The target was a DUF4174 domain-containing protein from Gammaproteobacteria.

Target sequence: MKRALIPCALAVIALTQTAIANNDELTDLQELIWENRIIVVNSEQNSDKLTDLFSQANHGIIDRDVIWFVLSDNDIQTNYQGAISPNFLSRVKSQYQLSNNEVILIGKDGGLKERISGLDLERLFNDIDRMPMRIREMRD

Starting minibinder sequence: MLEELKEKAAKALKEDPEFDKLLMYLVMAGMKADRFYKKYGKDSPKYKKKMEKARKAFDKFVSKLGYDSKKFSDDEVIGFAKKMAKYFQ

Every structure described here, and every gain, loss or lack of change in binding, was computed rather than measured.

After the binder's Met28 was mutated to Asp, the predicted affinity for the target was far lower than that of the starting design. Met28, on helix 2, had rested against the target's Lys108 and Met133, whereas the mutant could not be placed on the target with any confidence. A short, charged side chain probably could not replace this nonpolar packing, and Met28 was kept.

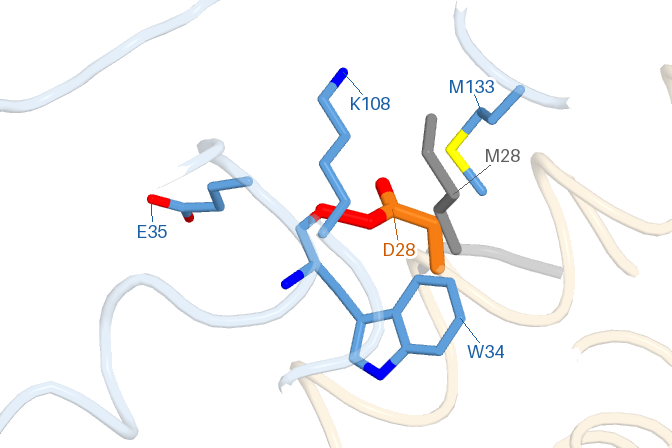
Met28 to Asp, with the old side chain in gray, the new one in orange, and the target's Trp34, Glu35, Lys108 and Met133 in blue. In every panel, a dashed line is a polar contact in that particular model; a bond that most other predictions lack is treated as absent in the text.

Lys32 to Tyr, also on helix 2, yielded a binder expected to grip the target far less firmly than the starting design. Lys32 had hydrogen bonded to the backbone of the target's Glu31 and Ile33, packed against Trp34 and formed a salt bridge with Glu35. Tyrosine hydrogen bonded to Glu35 and the Glu31 backbone but gave up Ile33, Trp34 and the salt bridge. The binder's Lys21 and Arg35 also lost packing, suggesting that the bulky ring disturbed the seating of the helix. The mutation was dropped.

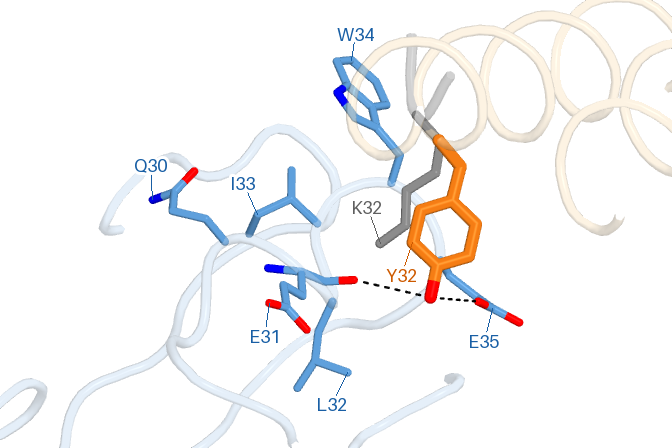
Lys32 to Tyr beside the target's Gln30 through Glu35.

Taken together, Lys32 to His, Leu65 to Met and Gln89 to Lys gave a mutant predicted to bind more tightly than the starting design. His32 kept the hydrogen bond to the backbone of the target's Glu31 and still touched Glu35, although the binder's salt bridges to Glu35 disappeared. Met65, on helix 3, made no lasting target contact, while Lys89, in the terminal loop, gained a backbone-to-backbone hydrogen bond with the target's Met133. The binder's Val27 and Phe88 also settled against the target's Trp34 and Met133, respectively. No single mutation could be credited, and all three were carried forward in the best design so far.

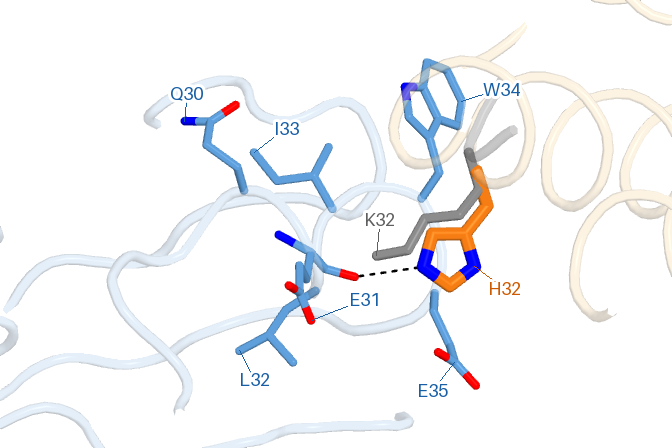
Lys32 to His, shown with the target's Gln30 through Glu35.

Glu18 to Leu in the binder was predicted to be about on par with the best design so far. Neither side chain at this helix 2 position engaged the target consistently, which may explain why trading a charge for a hydrocarbon mattered little. Glu18 stayed.

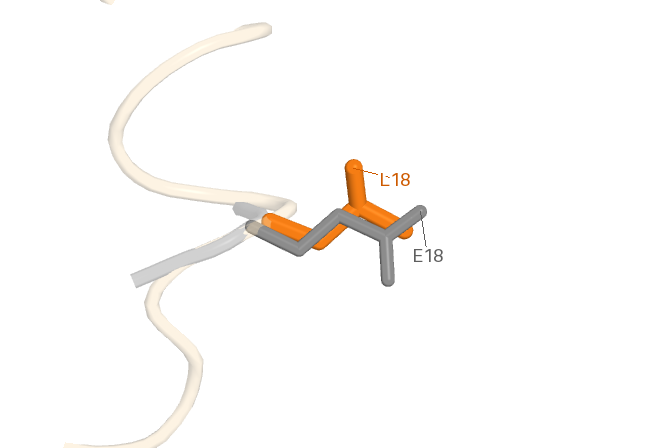
Glu18 to Leu, with no target residue near enough to be drawn.

Once the binder's Met31 was mutated to Ile, the modelled interaction with the target was severely undermined. Both residues reached from helix 2 to the target's Trp34, but in the mutant the binder's Val27 left that ring and its Arg35 left the target's Ile33. Renewed salt bridges from the binder's Lys50 and Lys53 to the target's Glu35 did not compensate. Isoleucine branches close to the backbone and probably fitted the ring less well than flexible methionine, which was retained.

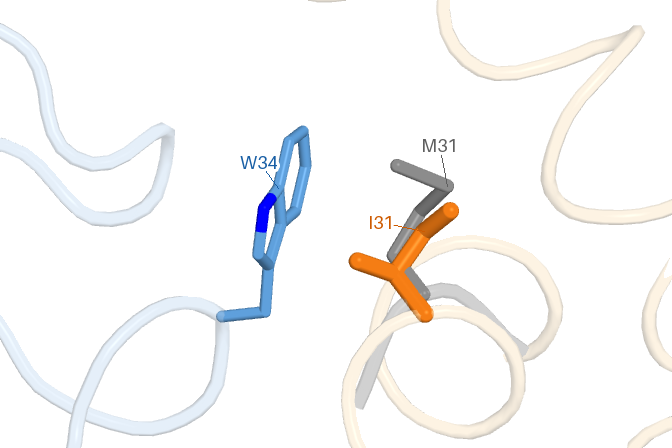
Met31 to Ile next to the target's Trp34.

After Asp20 to Gln on the binder's helix 2, the computed affinity was about the same. Asp20 had formed salt bridges with the target's Arg136 and Arg139, while the neutral glutamine only grazed them. Those bridges may have contributed little overall, as often happens when water competes for the charges. The mutation was not adopted.

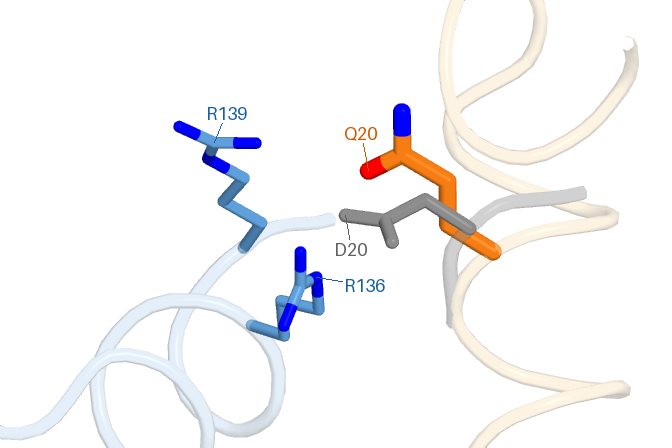
Asp20 to Gln with the target's Arg136 and Arg139.

Phe36 to Leu yielded a binder predicted to hold the target more firmly than the best design so far. Leucine, on helix 2, lay against the target's Glu31 as phenylalanine had. Elsewhere, the binder's His32 gained packing with the target's Trp34, its Lys39 a hydrogen bond to the target's Glu25 backbone, and its Lys46 a salt bridge with the target's Glu31. The smaller side chain may have let its neighbours settle closer, and it was carried forward.

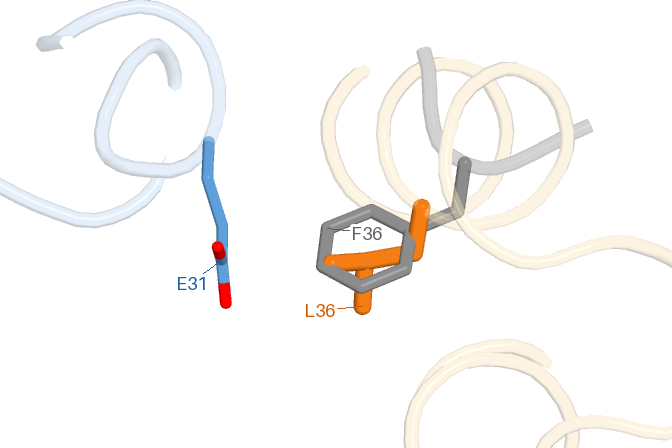
Phe36 to Leu beside the target's Glu31.

Taken alone, the Ala9 to Thr mutant was expected to bind about as tightly as the best design so far. This position on the binder's helix 1 had no persistent target contact with either residue, so the added hydroxyl and methyl groups apparently had nothing to offer the interface. Ala9 was kept.

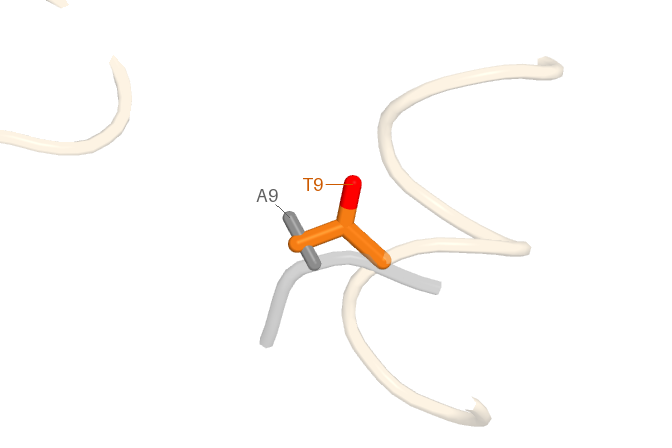
Ala9 to Thr, with no target residue within drawing range.

Tyr87 to Ile, on helix 4, made what was predicted to be a poorer binder than the best design so far. Tyrosine had only brushed the target's Arg136, and isoleucine made no stable contact. However, the binder's Ala85 lost its packing with the target's Trp34, as did its Phe88 with the target's Met133. Tyr87 may therefore have helped to position its neighbours, and it remained.

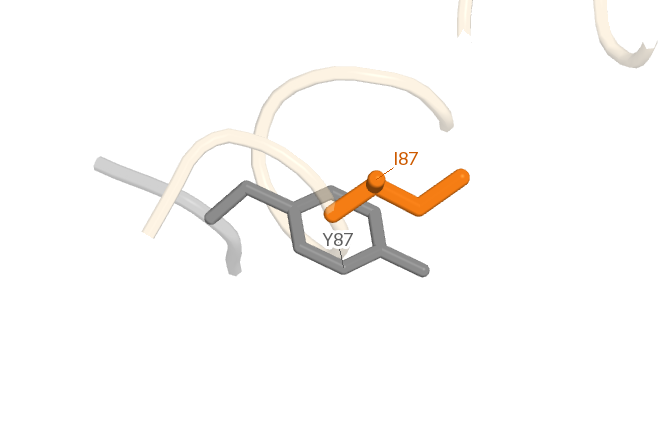
Tyr87 to Ile, with no target residue close enough to appear.

Once Arg35 to Leu was introduced on the binder's helix 2, the predicted interaction was weakened. Leucine preserved the packing against the target's Ile33 but had no polar group to replace arginine's hydrogen bond to the target's Gln30. The binder's Val27 and His32 also came away from the target's Trp34, and new polar contacts elsewhere did not make up the difference. The site seemed to suit a long side chain with a polar tip, and Arg35 was retained.

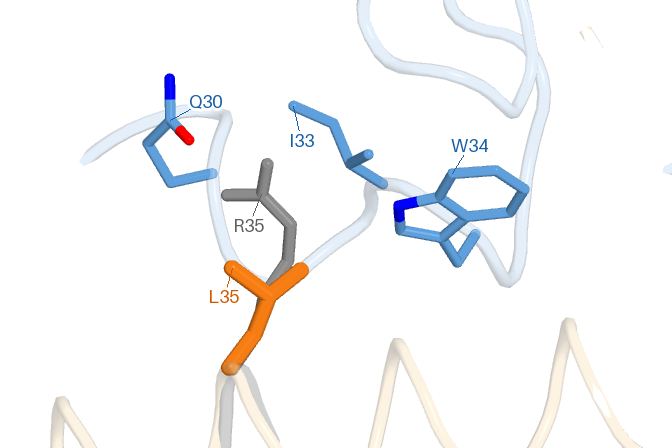
Arg35 to Leu among the target's Gln30, Ile33 and Trp34.

After the binder's Lys39 was mutated to Thr, the predicted affinity was lower. From helix 2, lysine had hydrogen bonded to the target's Thr27 and the backbone of its Glu25, and had paired with the charge of its Glu31. Threonine kept none of these contacts, presumably because it lacked both the reach and the positive charge. Lys39 stayed.

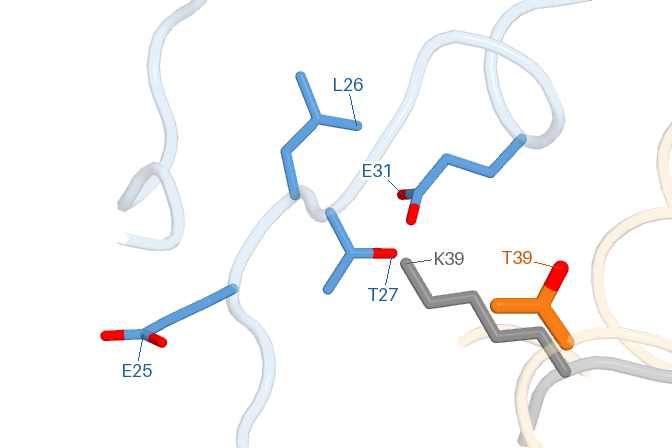
Lys39 to Thr with the target's Glu25, Leu26, Thr27 and Glu31.

Asp20 to Ser, Tyr40 to Phe and Ala85 to Gly together yielded a binder expected to grip less firmly than the best design so far. Ser20 replaced the aspartate's salt bridges with a hydrogen bond to the target's Arg136. Phe40, on helix 2, still leaned on the target's Glu31 but lacked the hydroxyl to hydrogen bond with it, and no longer reached the target's Asn23. On helix 4, Gly85 hardly met the target's Trp34, where alanine had packed. Any of these losses could have mattered, and all three mutations were discarded.

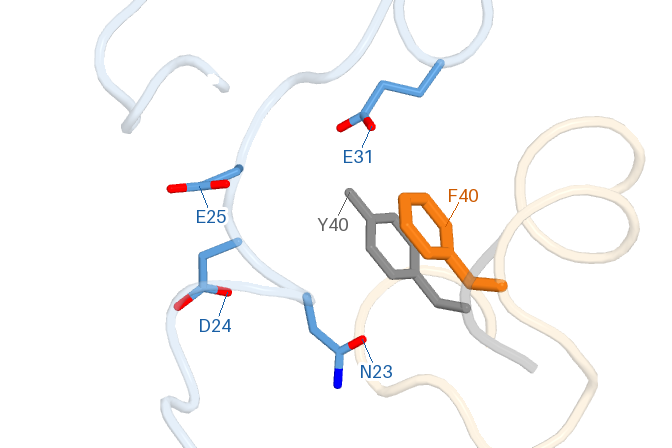
Tyr40 to Phe near the target's Asn23, Asp24, Glu25 and Glu31.

On its own, Val27 to Ile gave a mutant predicted to bind less tightly than the best design so far. Valine, on helix 2, had sat against the target's Trp34, yet the larger isoleucine scarcely touched it. The binder's Ala85 also lost that ring, and its Phe88 lost the target's Met133. The extra carbon may have crowded a snug site, so that a more hydrophobic residue packed less well. Val27 was kept.

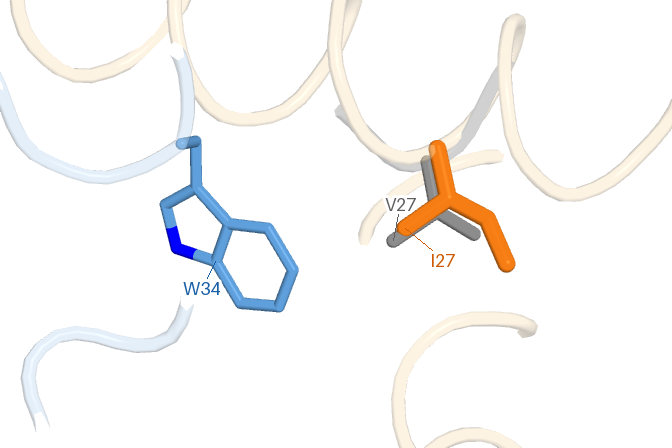
Val27 to Ile beside the target's Trp34.

Arg35 to Ala, Ala85 to Gly and Phe88 to Lys made, by prediction, a far poorer binder than the best design so far. Ala35 lost the hydrogen bond to the target's Gln30 and the packing with its Ile33, while Gly85 lost contact with its Trp34. Lys88 gave up the target's Met133 and brought a positive charge close to its Arg136, a probable source of repulsion. The whole binder also shifted on the target. These effects could not be separated, and none of the mutations was kept.

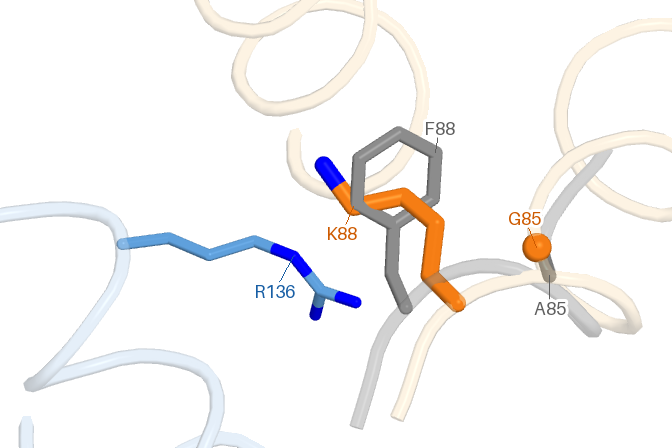
Phe88 to Lys and Ala85 to Gly with the target's Arg136, the earlier binder superimposed on the mutant's pose.

Once the binder's Phe19 was mutated to Gly, the modelled interaction with the target was strengthened. Neither residue at this helix 2 position made a lasting contact with the target, so the contacts did not explain the gain. The mutant became the best design so far.

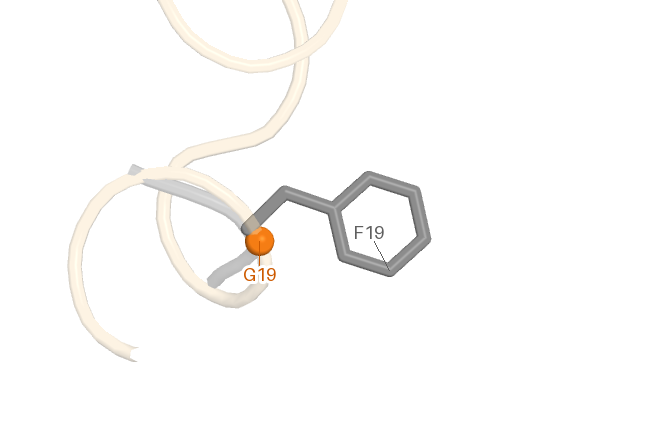
Phe19 to Gly, with no target residue near enough to be shown.

After Met28 to Lys, Phe88 to Leu and Lys89 to Asn in the binder, the predicted affinity was far lower. Lys28 still touched the target's Met133 and gained a salt bridge with its Glu137, but sat close to the like charge of its Lys108. Leu88 kept the target's Arg136 but lost Met133, and Asn89 exchanged the backbone hydrogen bond with Met133 for contacts with the target's Asp109. Repulsion and a looser hold on Met133 may both have contributed, and the mutant was set aside.

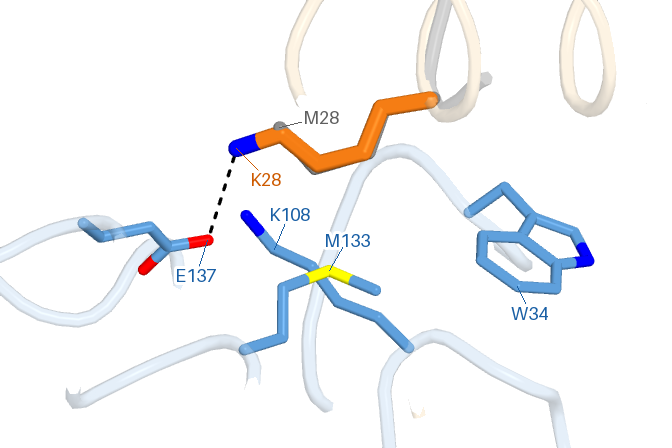
Met28 to Lys with the target's Trp34, Lys108, Met133 and Glu137.

Leu13 to Ala, Met28 to Arg and Lys50 to Leu yielded a binder computed to grip far less firmly than the best design so far. Ala13, on helix 1, lost a faint contact with the target's Arg136, and Leu50, on helix 3, lost a salt bridge with its Glu35. Arg28 formed salt bridges with the target's Asp65 and Glu137 but lay near the positive charge of its Lys108. The result was consistent with position 28 suiting an uncharged residue, although only Asp had been tested there alone. These mutations were not carried forward.

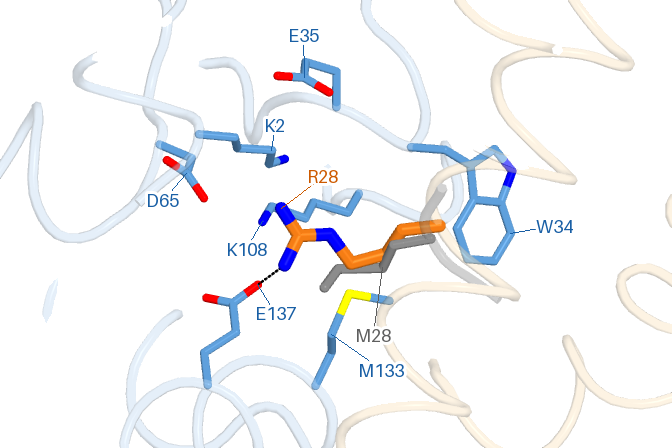
Met28 to Arg among target residues including Asp65, Lys108, Met133 and Glu137.

The best design overall carried Phe19 to Gly, Lys32 to His, Phe36 to Leu, Leu65 to Met and Gln89 to Lys. It was predicted to bind far better than the starting design, with a confidently modelled interface.

Final minibinder sequence: MLEELKEKAAKALKEDPEGDKLLMYLVMAGMHADRLYKKYGKDSPKYKKKMEKARKAFDKFVSKMGYDSKKFSDDEVIGFAKKMAKYFK

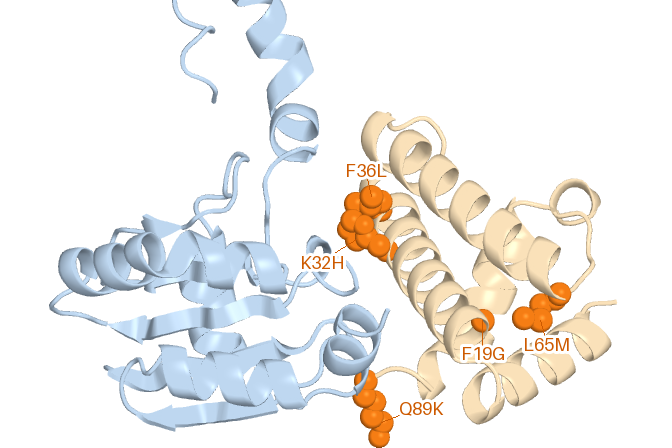
The final complex, with the target in pale blue, the binder in pale orange and the side chains that differ from the start as orange spheres.

Against this target, the predictions favored a closely fitted nonpolar patch, presented mainly by helix 2. The binder's Val27 and Met31, joined by Ala85 from helix 4, packed against the target's Trp34, while the binder's Met24, Met28 and Phe88 gathered around the target's Met133. Shape appeared to matter as much as hydrophobicity, since isoleucine was disfavored at both 27 and 31.

Around that patch, the predictions favored long, positively charged side chains at binder positions 35 and 39, the former reaching the target's Gln30 and the latter its Glu25 backbone and Glu31. The binder's Tyr40 and Lys46 also engaged Glu31, and leucine was preferred to phenylalanine at 36. The binder's His32 and Lys89 hydrogen bonded to the target's backbone, though they were favored only as part of a combination, and the benefit of its Gly19 remained unexplained.

The predictions argued against charge at binder position 28, tyrosine at 32 and isoleucine in place of Tyr87, and less certainly against replacing Phe88 or shrinking Ala85. Salt bridges alone were an unreliable guide, and the favored designs were ones that preserved or extended the packing around the target's Trp34 and Met133.